Biochemist: The target is a rhodanese domain-containing protein from leotiomyceta.

Target sequence: MSNHTIASLERISREDLAKKVRAEDSKLAIIDVRDSDYIGGHILGCQNVPTNTHDYKMPELVRTLKEKETVVFHCALSQQRGPSSALKYLRERERLSEGDDALKQKVFVLDGGFQKWQEKYGMDTKLTEGYVKDLWDDY

Starting nanobody binder, numbered sequentially: QLQLVESGGGLVQAGGSMRLSCAASGFSLIIVDGWHRQAPGKQRELVAKIFAYLISYDDSVKGRFTISRDNTKNTVYLQMNSLKVEDTAVYYCAAIVLEGGGFYRYWGQGTQVTVSS

Predicted complex (target, then binder):
């Protein structure tokens, strides 16, 4: 029996995620769960799946991400929405899985969220799209 | 057309309180993101900034000022408590508008806050 909790969620550093994005890893999925605050930039290649859509989007997400080896969830800070979304995904993946294939996929929360990402990589157009530095300055 | 309207300023005695409001209209992608102030003979300085779940204050106002947002009214507030004479300034609402592939900084007209001893 697998019981995922917020405390048991694995985290990935911005540096390790940046390596995967630079490598154009086709087995990577990045899920940005920001809602009205999905502005001021995002990680190159991410998919925006706002939290208010999760009740109907999670089954589809599990299906469409089936072949990904690494799935990373994040929000602005990865303190609430990001972890909650990753947990919901893991529980839905367990509900829909009938075999061991789901156990090969690694699911992470991006430590520090987009806020920490942009501090280091906001100006790097190979890693970040649509960056608006002024929104993030002075925090 | 863009409008940023500050309100709530005026005269208050030291130790008093005042609440500023900033409402935005006229754009589909406008983010009211904070308050700045400018005292006579000084440069405009950041007072408080809010973006989604991030809030930042200038050190001189921490613990006395509180910024908040009402998304249903597209309005940002600055609650100013324990006011000091040094808080006297014109207070400007600040916003960023995203349009096309660019962004623009916008300022309100300003509201005067005067703190008397």
């Amino acid at each position: 029996m697998s019981n995922h909790t917020i405390a048991s969620l694995e985290r990935i550093s911005r540096e390790d995620l940046a390596k995967k994005v630079r490598a154009e890893d086709s087995k990577l999925a990045i899920i940005d769960v920001r809602d009205s605050d999905y502005i001021g930039g995002h990680i190159l290649g991410c998919q925006n799946v706002p939290t208010n859509t999760h009740d109907y989007k999670m089954p589809e997400l599990v299906r469409t991400l089936k072949e990904k080896e690494t799935v990373v969830f994040h929000c602005a800070l990865s303190q609430q929405r990001g972890p909650s979304s990753a947990l919901k995904y893991l529980r839905e993946r367990e509900r829909l899985s009938e075999g061991d294939d789901a156990l090969k996929q690694k699911v992470f929360v991006l430590d520090g969220g987009f806020q920490k990402w942009q501090e280091k990589y906001g100006m790097d157009t190979k890693l970040t799209e649509g960056y608006v530095k002024d929104l993030w300055d002075d925090y | 057309q863009l409008q940023l309207v500050e309100s709530g300023g005026g005269l208050v005695q030291a130790g008093g309180s005042m609440r500023l409001s900033c409402a935005a209209s006229g754009f589909s992608l406008i983010i009211v993101d904070g308050w700045h102030r400018q005292a006579p003979g000084k440069q405009r300085e950041l007072v408080a900034k809010i973006f989604a779940y991030l809030i930042s204050y200038d050190d001189s106002v921490k613990g006395r000022f509180t910024i908040s947002r009402d998304n249903t009214k597209n309005t940002v507030y600055l609650q100013m408590n324990s006011l000091k004479v040094e808080d006297t300034a014109v207070y400007y609402c600040a916003a960023i508008v995203l349009e096309g592939g660019g962004f623009y900084r916008y300022w309100g007209q300003g509201t005067q806050v005067t703190v008397s001893s």

Structural biologist: All structures and binding effects here are model predictions, so experiments might show something different.

Biochemist: What does the binder variant K49M/L98F do?

Structural biologist: It is disfavored by the calculation. In the starting binder, K49 in CDR2 hydrogen-bonds to the backbone of target D137 and rests against target Y139, while L98 in CDR3 contacts target I39. Methionine cannot donate that hydrogen bond, which may matter, but the variant has no reliable placement and either replacement could be responsible. The starting design remains the running best.

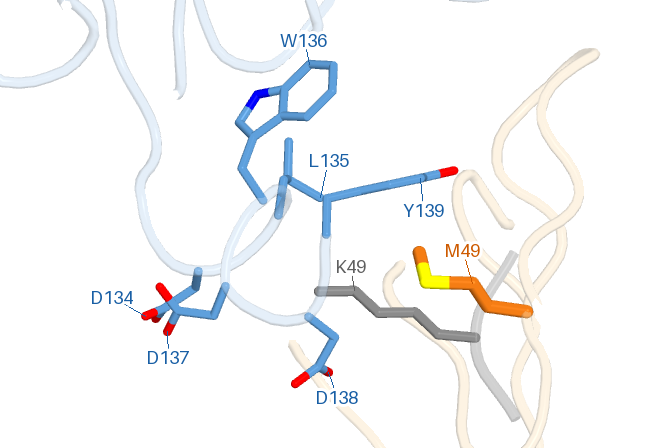
Binder K49M near target D137 and Y139, with the old side chain gray, the new one orange and target residues blue. These views use one predicted model apiece and draw its polar contacts as dashes; only those that persist from model to model count as bonds in the text.

Biochemist: How about L54Y/I55T, both in CDR2?

Structural biologist: The predicted effect is negative. Binder L54 nestles among target L77, Q115, W136 and Y139, whereas I55 only grazes Y139. The model cannot place this variant with confidence. One reading is that tyrosine is too large or too polar for the mostly hydrophobic site that leucine occupies.

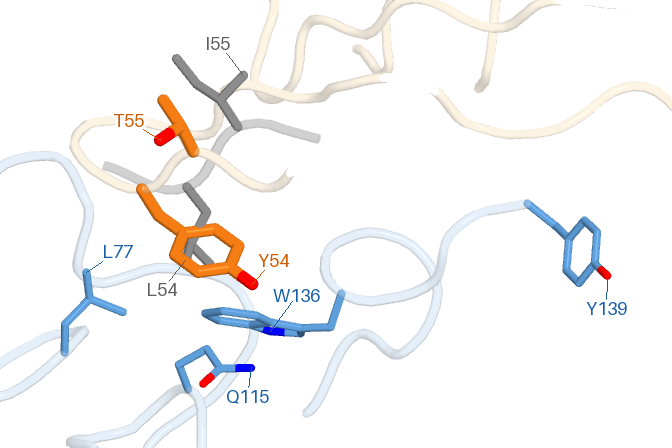
Binder L54Y/I55T with target L77, Q115, W136 and Y139.

Biochemist: And A52G/S56R, in the same loop?

Structural biologist: The predicted effect is about neutral, so the running best stays. Binder position 52 brushes target D37 as either alanine or glycine. Arginine at 56 keeps serine's hydrogen bond to the backbone of target D138 but loses the packing against Y139. Neither replacement adds an interaction.

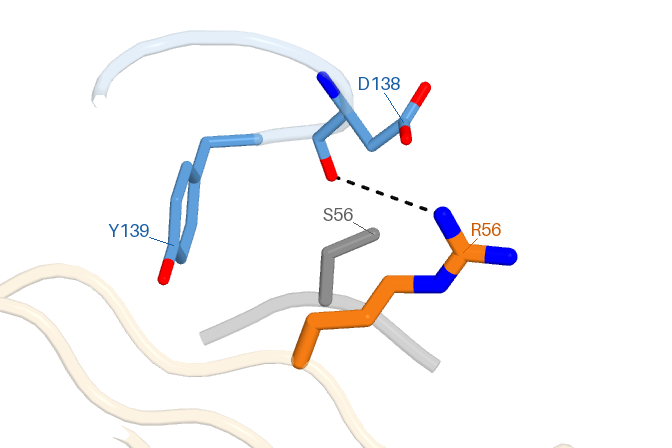
Binder S56R beside target D138 and Y139.

Biochemist: What happens with L54D/I96L?

Structural biologist: That pair is computed to be unfavorable. Aspartate puts a charge where binder L54 meets target L77 and W136, and stripping water from a carboxylate is costly. Binder I96 in CDR3 lies against target L135, so altered branching there could also contribute. Both ideas are inferences, as no dependable complex emerges.

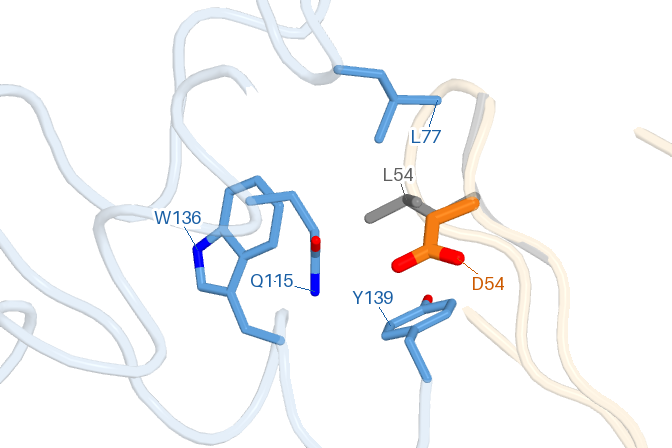
Binder L54D, laid onto the earlier design's pose, among target L77, Q115, W136 and Y139.

Biochemist: How does I50Q/L54G compare with the running best?

Structural biologist: It is disfavored by the calculation. Binder I50 in CDR2 has only a glancing contact with target Y139, so the more evident loss is the L54 side chain. Glycine offers nothing to fill that space and may loosen the loop. Where the variant would sit is uncertain.

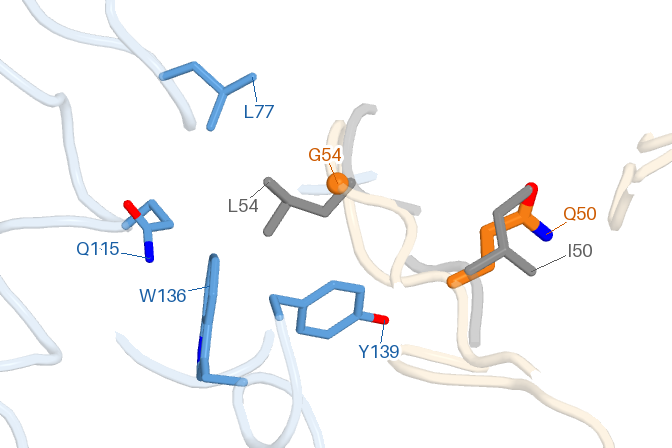
Binder I50Q/L54G, laid onto the earlier design's pose, with target L77, W136 and Y139.

Biochemist: What about F51Y/Y53R, at the aromatic residues of CDR2?

Structural biologist: Its predicted effect is negative. Binder F51 sits against target I39, L135, W136 and Y139, and binder Y53 lies along target R81. The replacements would add a hydroxyl to a greasy patch and set one positive charge beside another. Either might hurt, though there is no trustworthy arrangement to inspect.

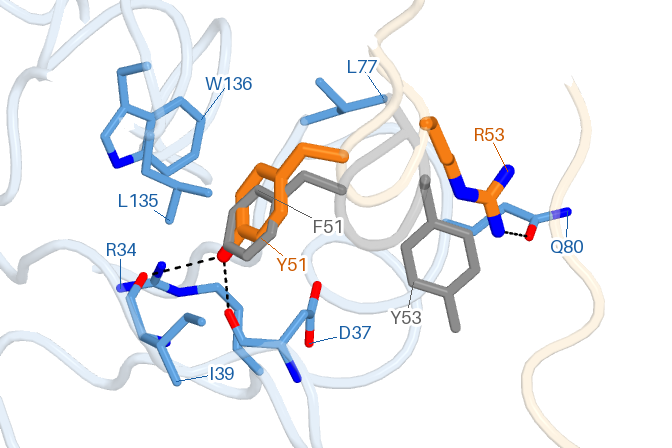
Binder F51Y/Y53R with target I39, L77, Q80, L135 and W136.

Biochemist: What does the calculation make of D33K/Y53D?

Structural biologist: The variant is computed to be unfavorable. Binder D33 in CDR1 has no consistent target contact, while Y53 leans on target R81. Aspartate might seem a natural partner for arginine, but it is short, and it arrives with a charge reversal at 33. Without a convincing placement, the contacts do not settle the cause.

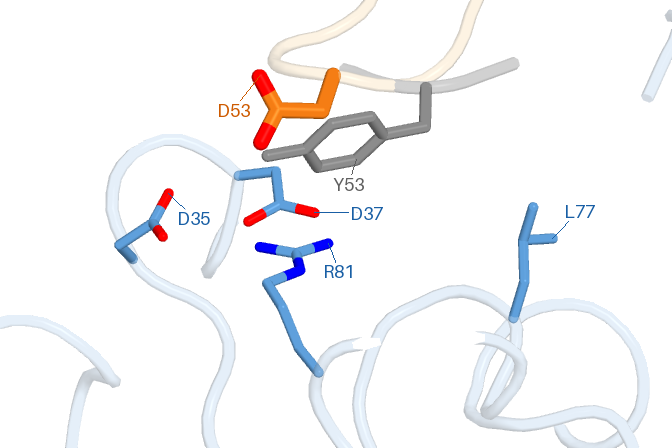
Binder Y53D near target D35, D37, L77 and R81.

Biochemist: And A52S/G102E?

Structural biologist: This variant is favored by the calculation and becomes the running best. Where binder A52 only skimmed target D37, serine packs against it and forms a hydrogen bond, a small hydroxyl suiting the carboxylate. Binder position 102 in CDR3 has no lasting contact before or after. Serine is the likelier contributor, but it is not tested alone, and both replacements carry forward.

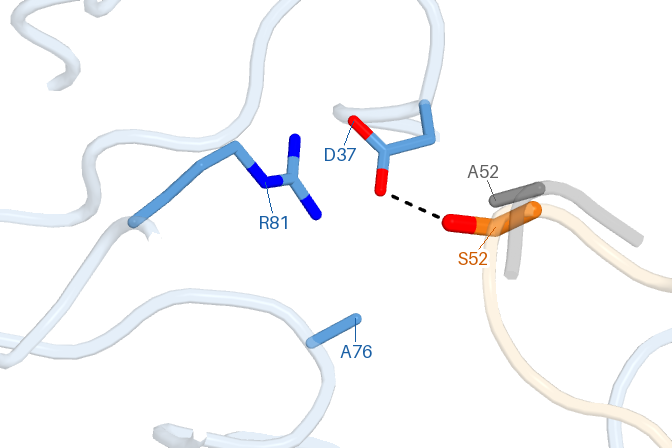
Binder A52S with target D37, A76 and R81.

Biochemist: On that background, what does V32A/F51L do?

Structural biologist: The predicted effect is strongly negative. In the running best, binder F51 contacts target I39, L135 and W136, and V32 in CDR1 just reaches L135. Both replacements shrink a hydrophobic side chain, which may leave that surface poorly covered. The model finds no clear way to seat the variant.

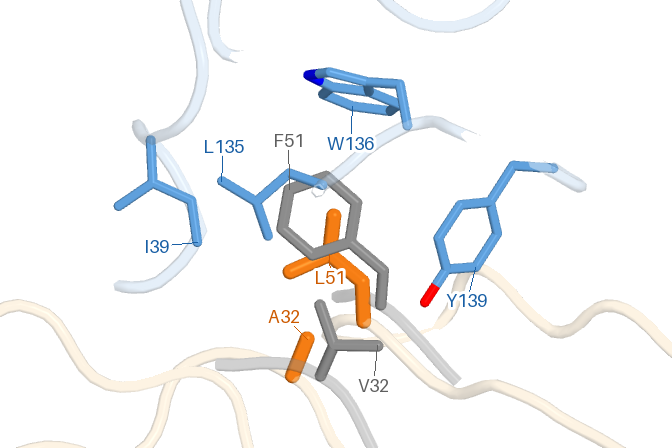
Binder V32A/F51L with target I39, L135, W136 and Y139.

Biochemist: How does Y53F/L54D fare?

Structural biologist: It is heavily disfavored by the calculation. Phenylalanine retains the ring with which binder Y53 can lie along target R81, whereas aspartate replaces the leucine touching target L77, Q115 and W136. The new contacts are unresolved, but both variants containing L54D have lost ground, making that charge the main suspect.

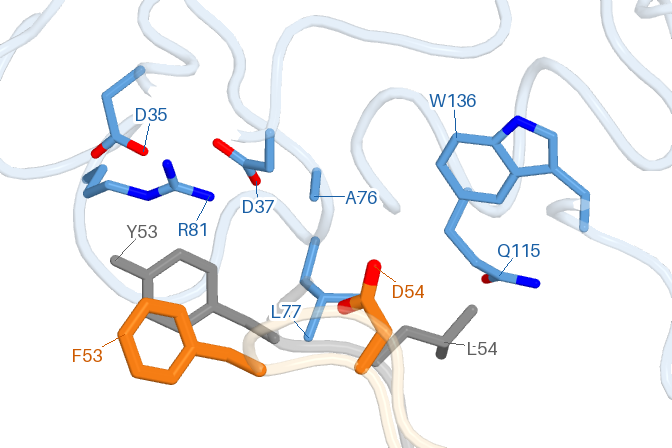
Binder Y53F/L54D, laid onto the earlier design's pose, with target L77, R81, Q115 and W136.

Biochemist: What is the outcome for V32I/F51N?

Structural biologist: It is computed to be unfavorable. Binder N51 hydrogen-bonds to the backbone of target L135 and touches Y139, and the binder backbone at 50 and 51 gains hydrogen bonds to Y139. However, phenylalanine's packing against target I39, L135 and W136 disappears, and binder I32 makes no steady contact. The added hydrogen bonds apparently do not repay the lost hydrophobic burial.

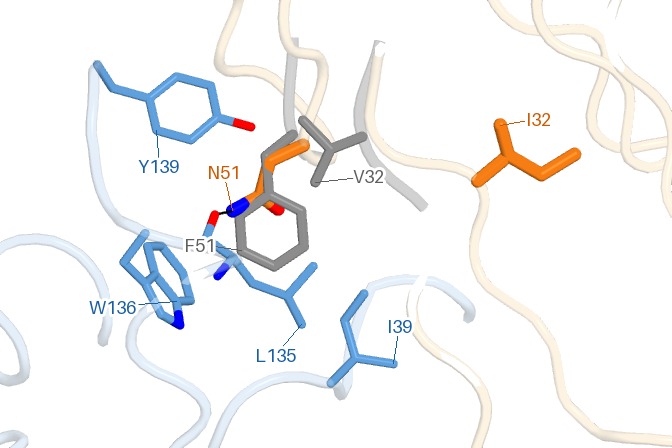
Binder V32I/F51N with target I39, L135, W136 and Y139.

Biochemist: And for F51Y/S52A?

Structural biologist: Here the predicted effect is large and negative. Alanine removes the hydroxyl that bonds binder S52 to target D37, while tyrosine adds one near target I39, L135 and W136. No reliable complex is predicted, but polarity may be leaving a place that suits it and entering one that does not.

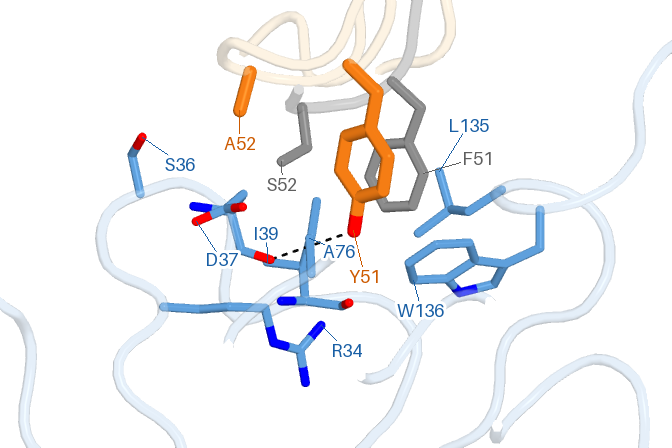
Binder F51Y/S52A with target D37, I39, L135 and W136.

Biochemist: What comes of I31V/L54V?

Structural biologist: It is computed to be very unfavorable. Binder I31 in CDR1 rests on target I39 and L135, and L54 reaches target L77, Q115 and W136. Valine is still hydrophobic but a carbon smaller than either, which suggests that reach and shape matter at one or both positions. The variant's position is too uncertain to say which.

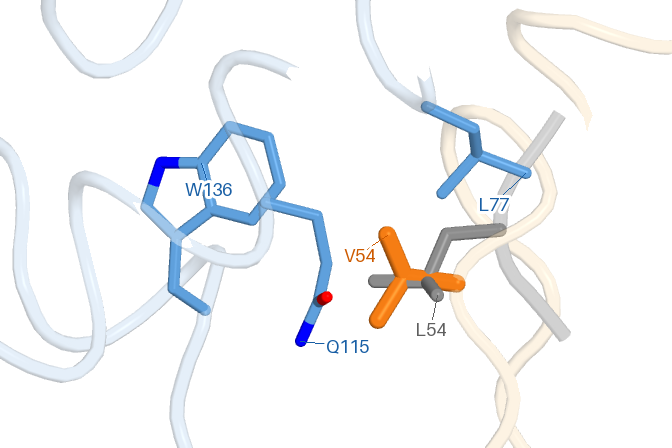
Binder L54V beside target L77, Q115 and W136.

Biochemist: How about F51L/Y53R?

Structural biologist: That combination is disfavored by the calculation. Binder L51 still meets target I39, L135 and W136 and adds Y139, which also hydrogen-bonds to the binder backbone at 50 and 51. Binder R53 hydrogen-bonds to target Q80 but sits close to the positive R81, where tyrosine used to pack. Repulsion is a plausible cost, as is losing the ring at 51.

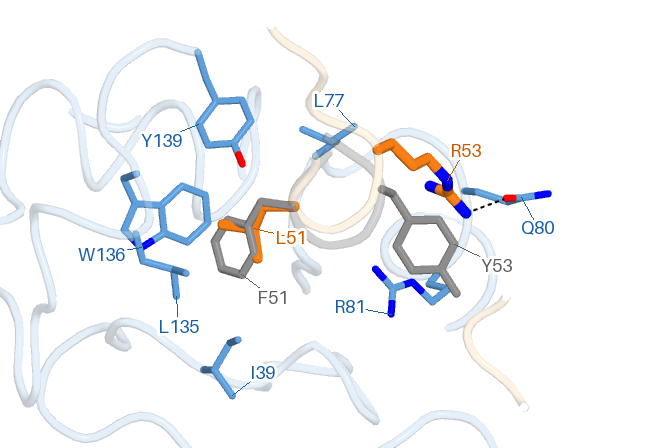
Binder F51L/Y53R with target I39, Q80, R81, L135, W136 and Y139.

Biochemist: What does F51L/R105K give?

Structural biologist: The predicted effect is negative. Binder R105 in CDR3 has no persistent target contact, and lysine preserves its charge, so suspicion falls on F51L. This variant cannot be placed securely, but every pairing containing F51L has fallen behind, suggesting that the patch around target L135 and W136 prefers a flat, nonpolar ring.

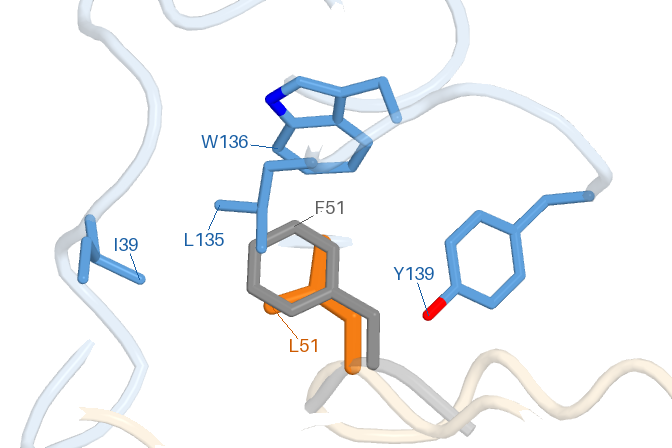
Binder F51L with target I39, L135, W136 and Y139.

Biochemist: What about I55V/S56R?

Structural biologist: It is computed to be favorable, and both replacements join the running best. Binder S56 had only a faint contact with target D138 on this background. The longer arginine hydrogen-bonds to that residue's backbone and lies against target Y139, which binder V55 now grazes. Elsewhere, binder Y53 gains contact with target L77, and framework N71 touches and hydrogen-bonds to target S36. S56R was neutral alongside A52G, so any benefit seems to depend on its neighbors.

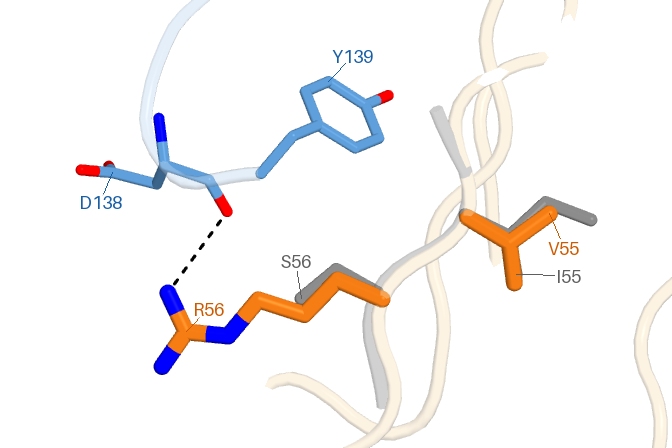
Binder I55V/S56R near target D138 and Y139, with the old binder laid onto the new pose.

Biochemist: And V32I/Y53E?

Structural biologist: The predicted effect is positive, making this the running best. Binder E53 keeps tyrosine's contact with target L77 and forms a salt bridge with R81. Glutamate reaches farther than aspartate, which may explain the contrast with D33K/Y53D, although the accompanying replacements differ. Binder position 32 still makes no steady contact, but its neighbor I31 gains packing against target L135, so an indirect contribution is possible. Some packing is lost: binder F51 with target I39, L54 with Q115, and N71 with S36.

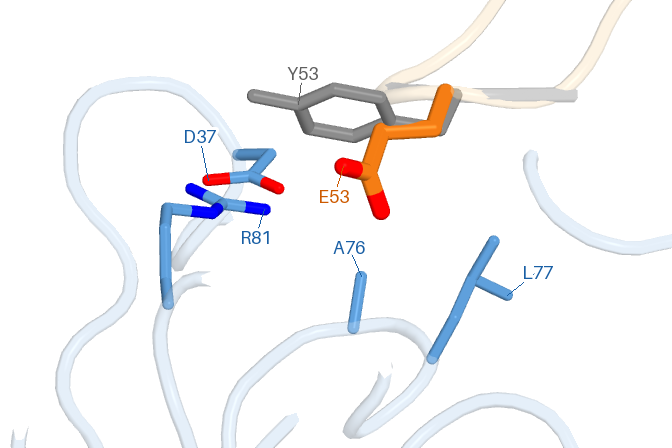
Binder Y53E with target D37, A76, L77 and R81.

Biochemist: Which design is best overall?

Structural biologist: The one carrying V32I/A52S/Y53E/I55V/S56R/G102E. It is strongly favored by the calculation over the start, and its interface is predicted with moderate confidence.

Final sequence: QLQLVESGGGLVQAGGSMRLSCAASGFSLIIIDGWHRQAPGKQRELVAKIFSELVRYDDSVKGRFTISRDNTKNTVYLQMNSLKVEDTAVYYCAAIVLEGGEFYRYWGQGTQVTVSS

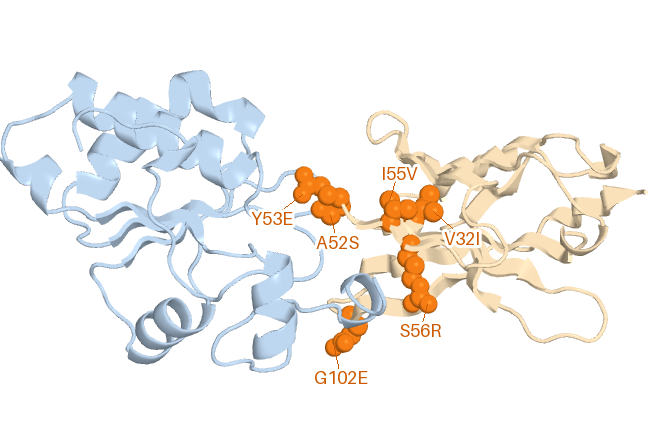
The whole final complex, with the target pale blue, the binder pale orange and side chains that differ from the start as orange spheres.

Biochemist: So what does this target want from a binder?

Structural biologist: The predictions favor a hydrophobic center in CDR2, with phenylalanine at 51 against target L135, W136 and Y139, and leucine at 54 against W136 and Y139. Nonpolar residues in the other loops extend it: binder L29, I31 and F103 cover target I39, I31 and I96 meet L135, and F103 reaches V132.

Around that center, they favor matched polar partners: binder serine 52 for target D37, glutamate 53 for R81, and the long donors lysine 49 and arginine 56 for the backbone of D137 and D138. Framework N71 adds a hydrogen bond to target S36.

They argue against shrinking binder positions 51 and 54 or making them more polar, and against a positive charge beside target R81. Because the replacements all came in pairs, these preferences are inferred from recurring patterns and modelled contacts.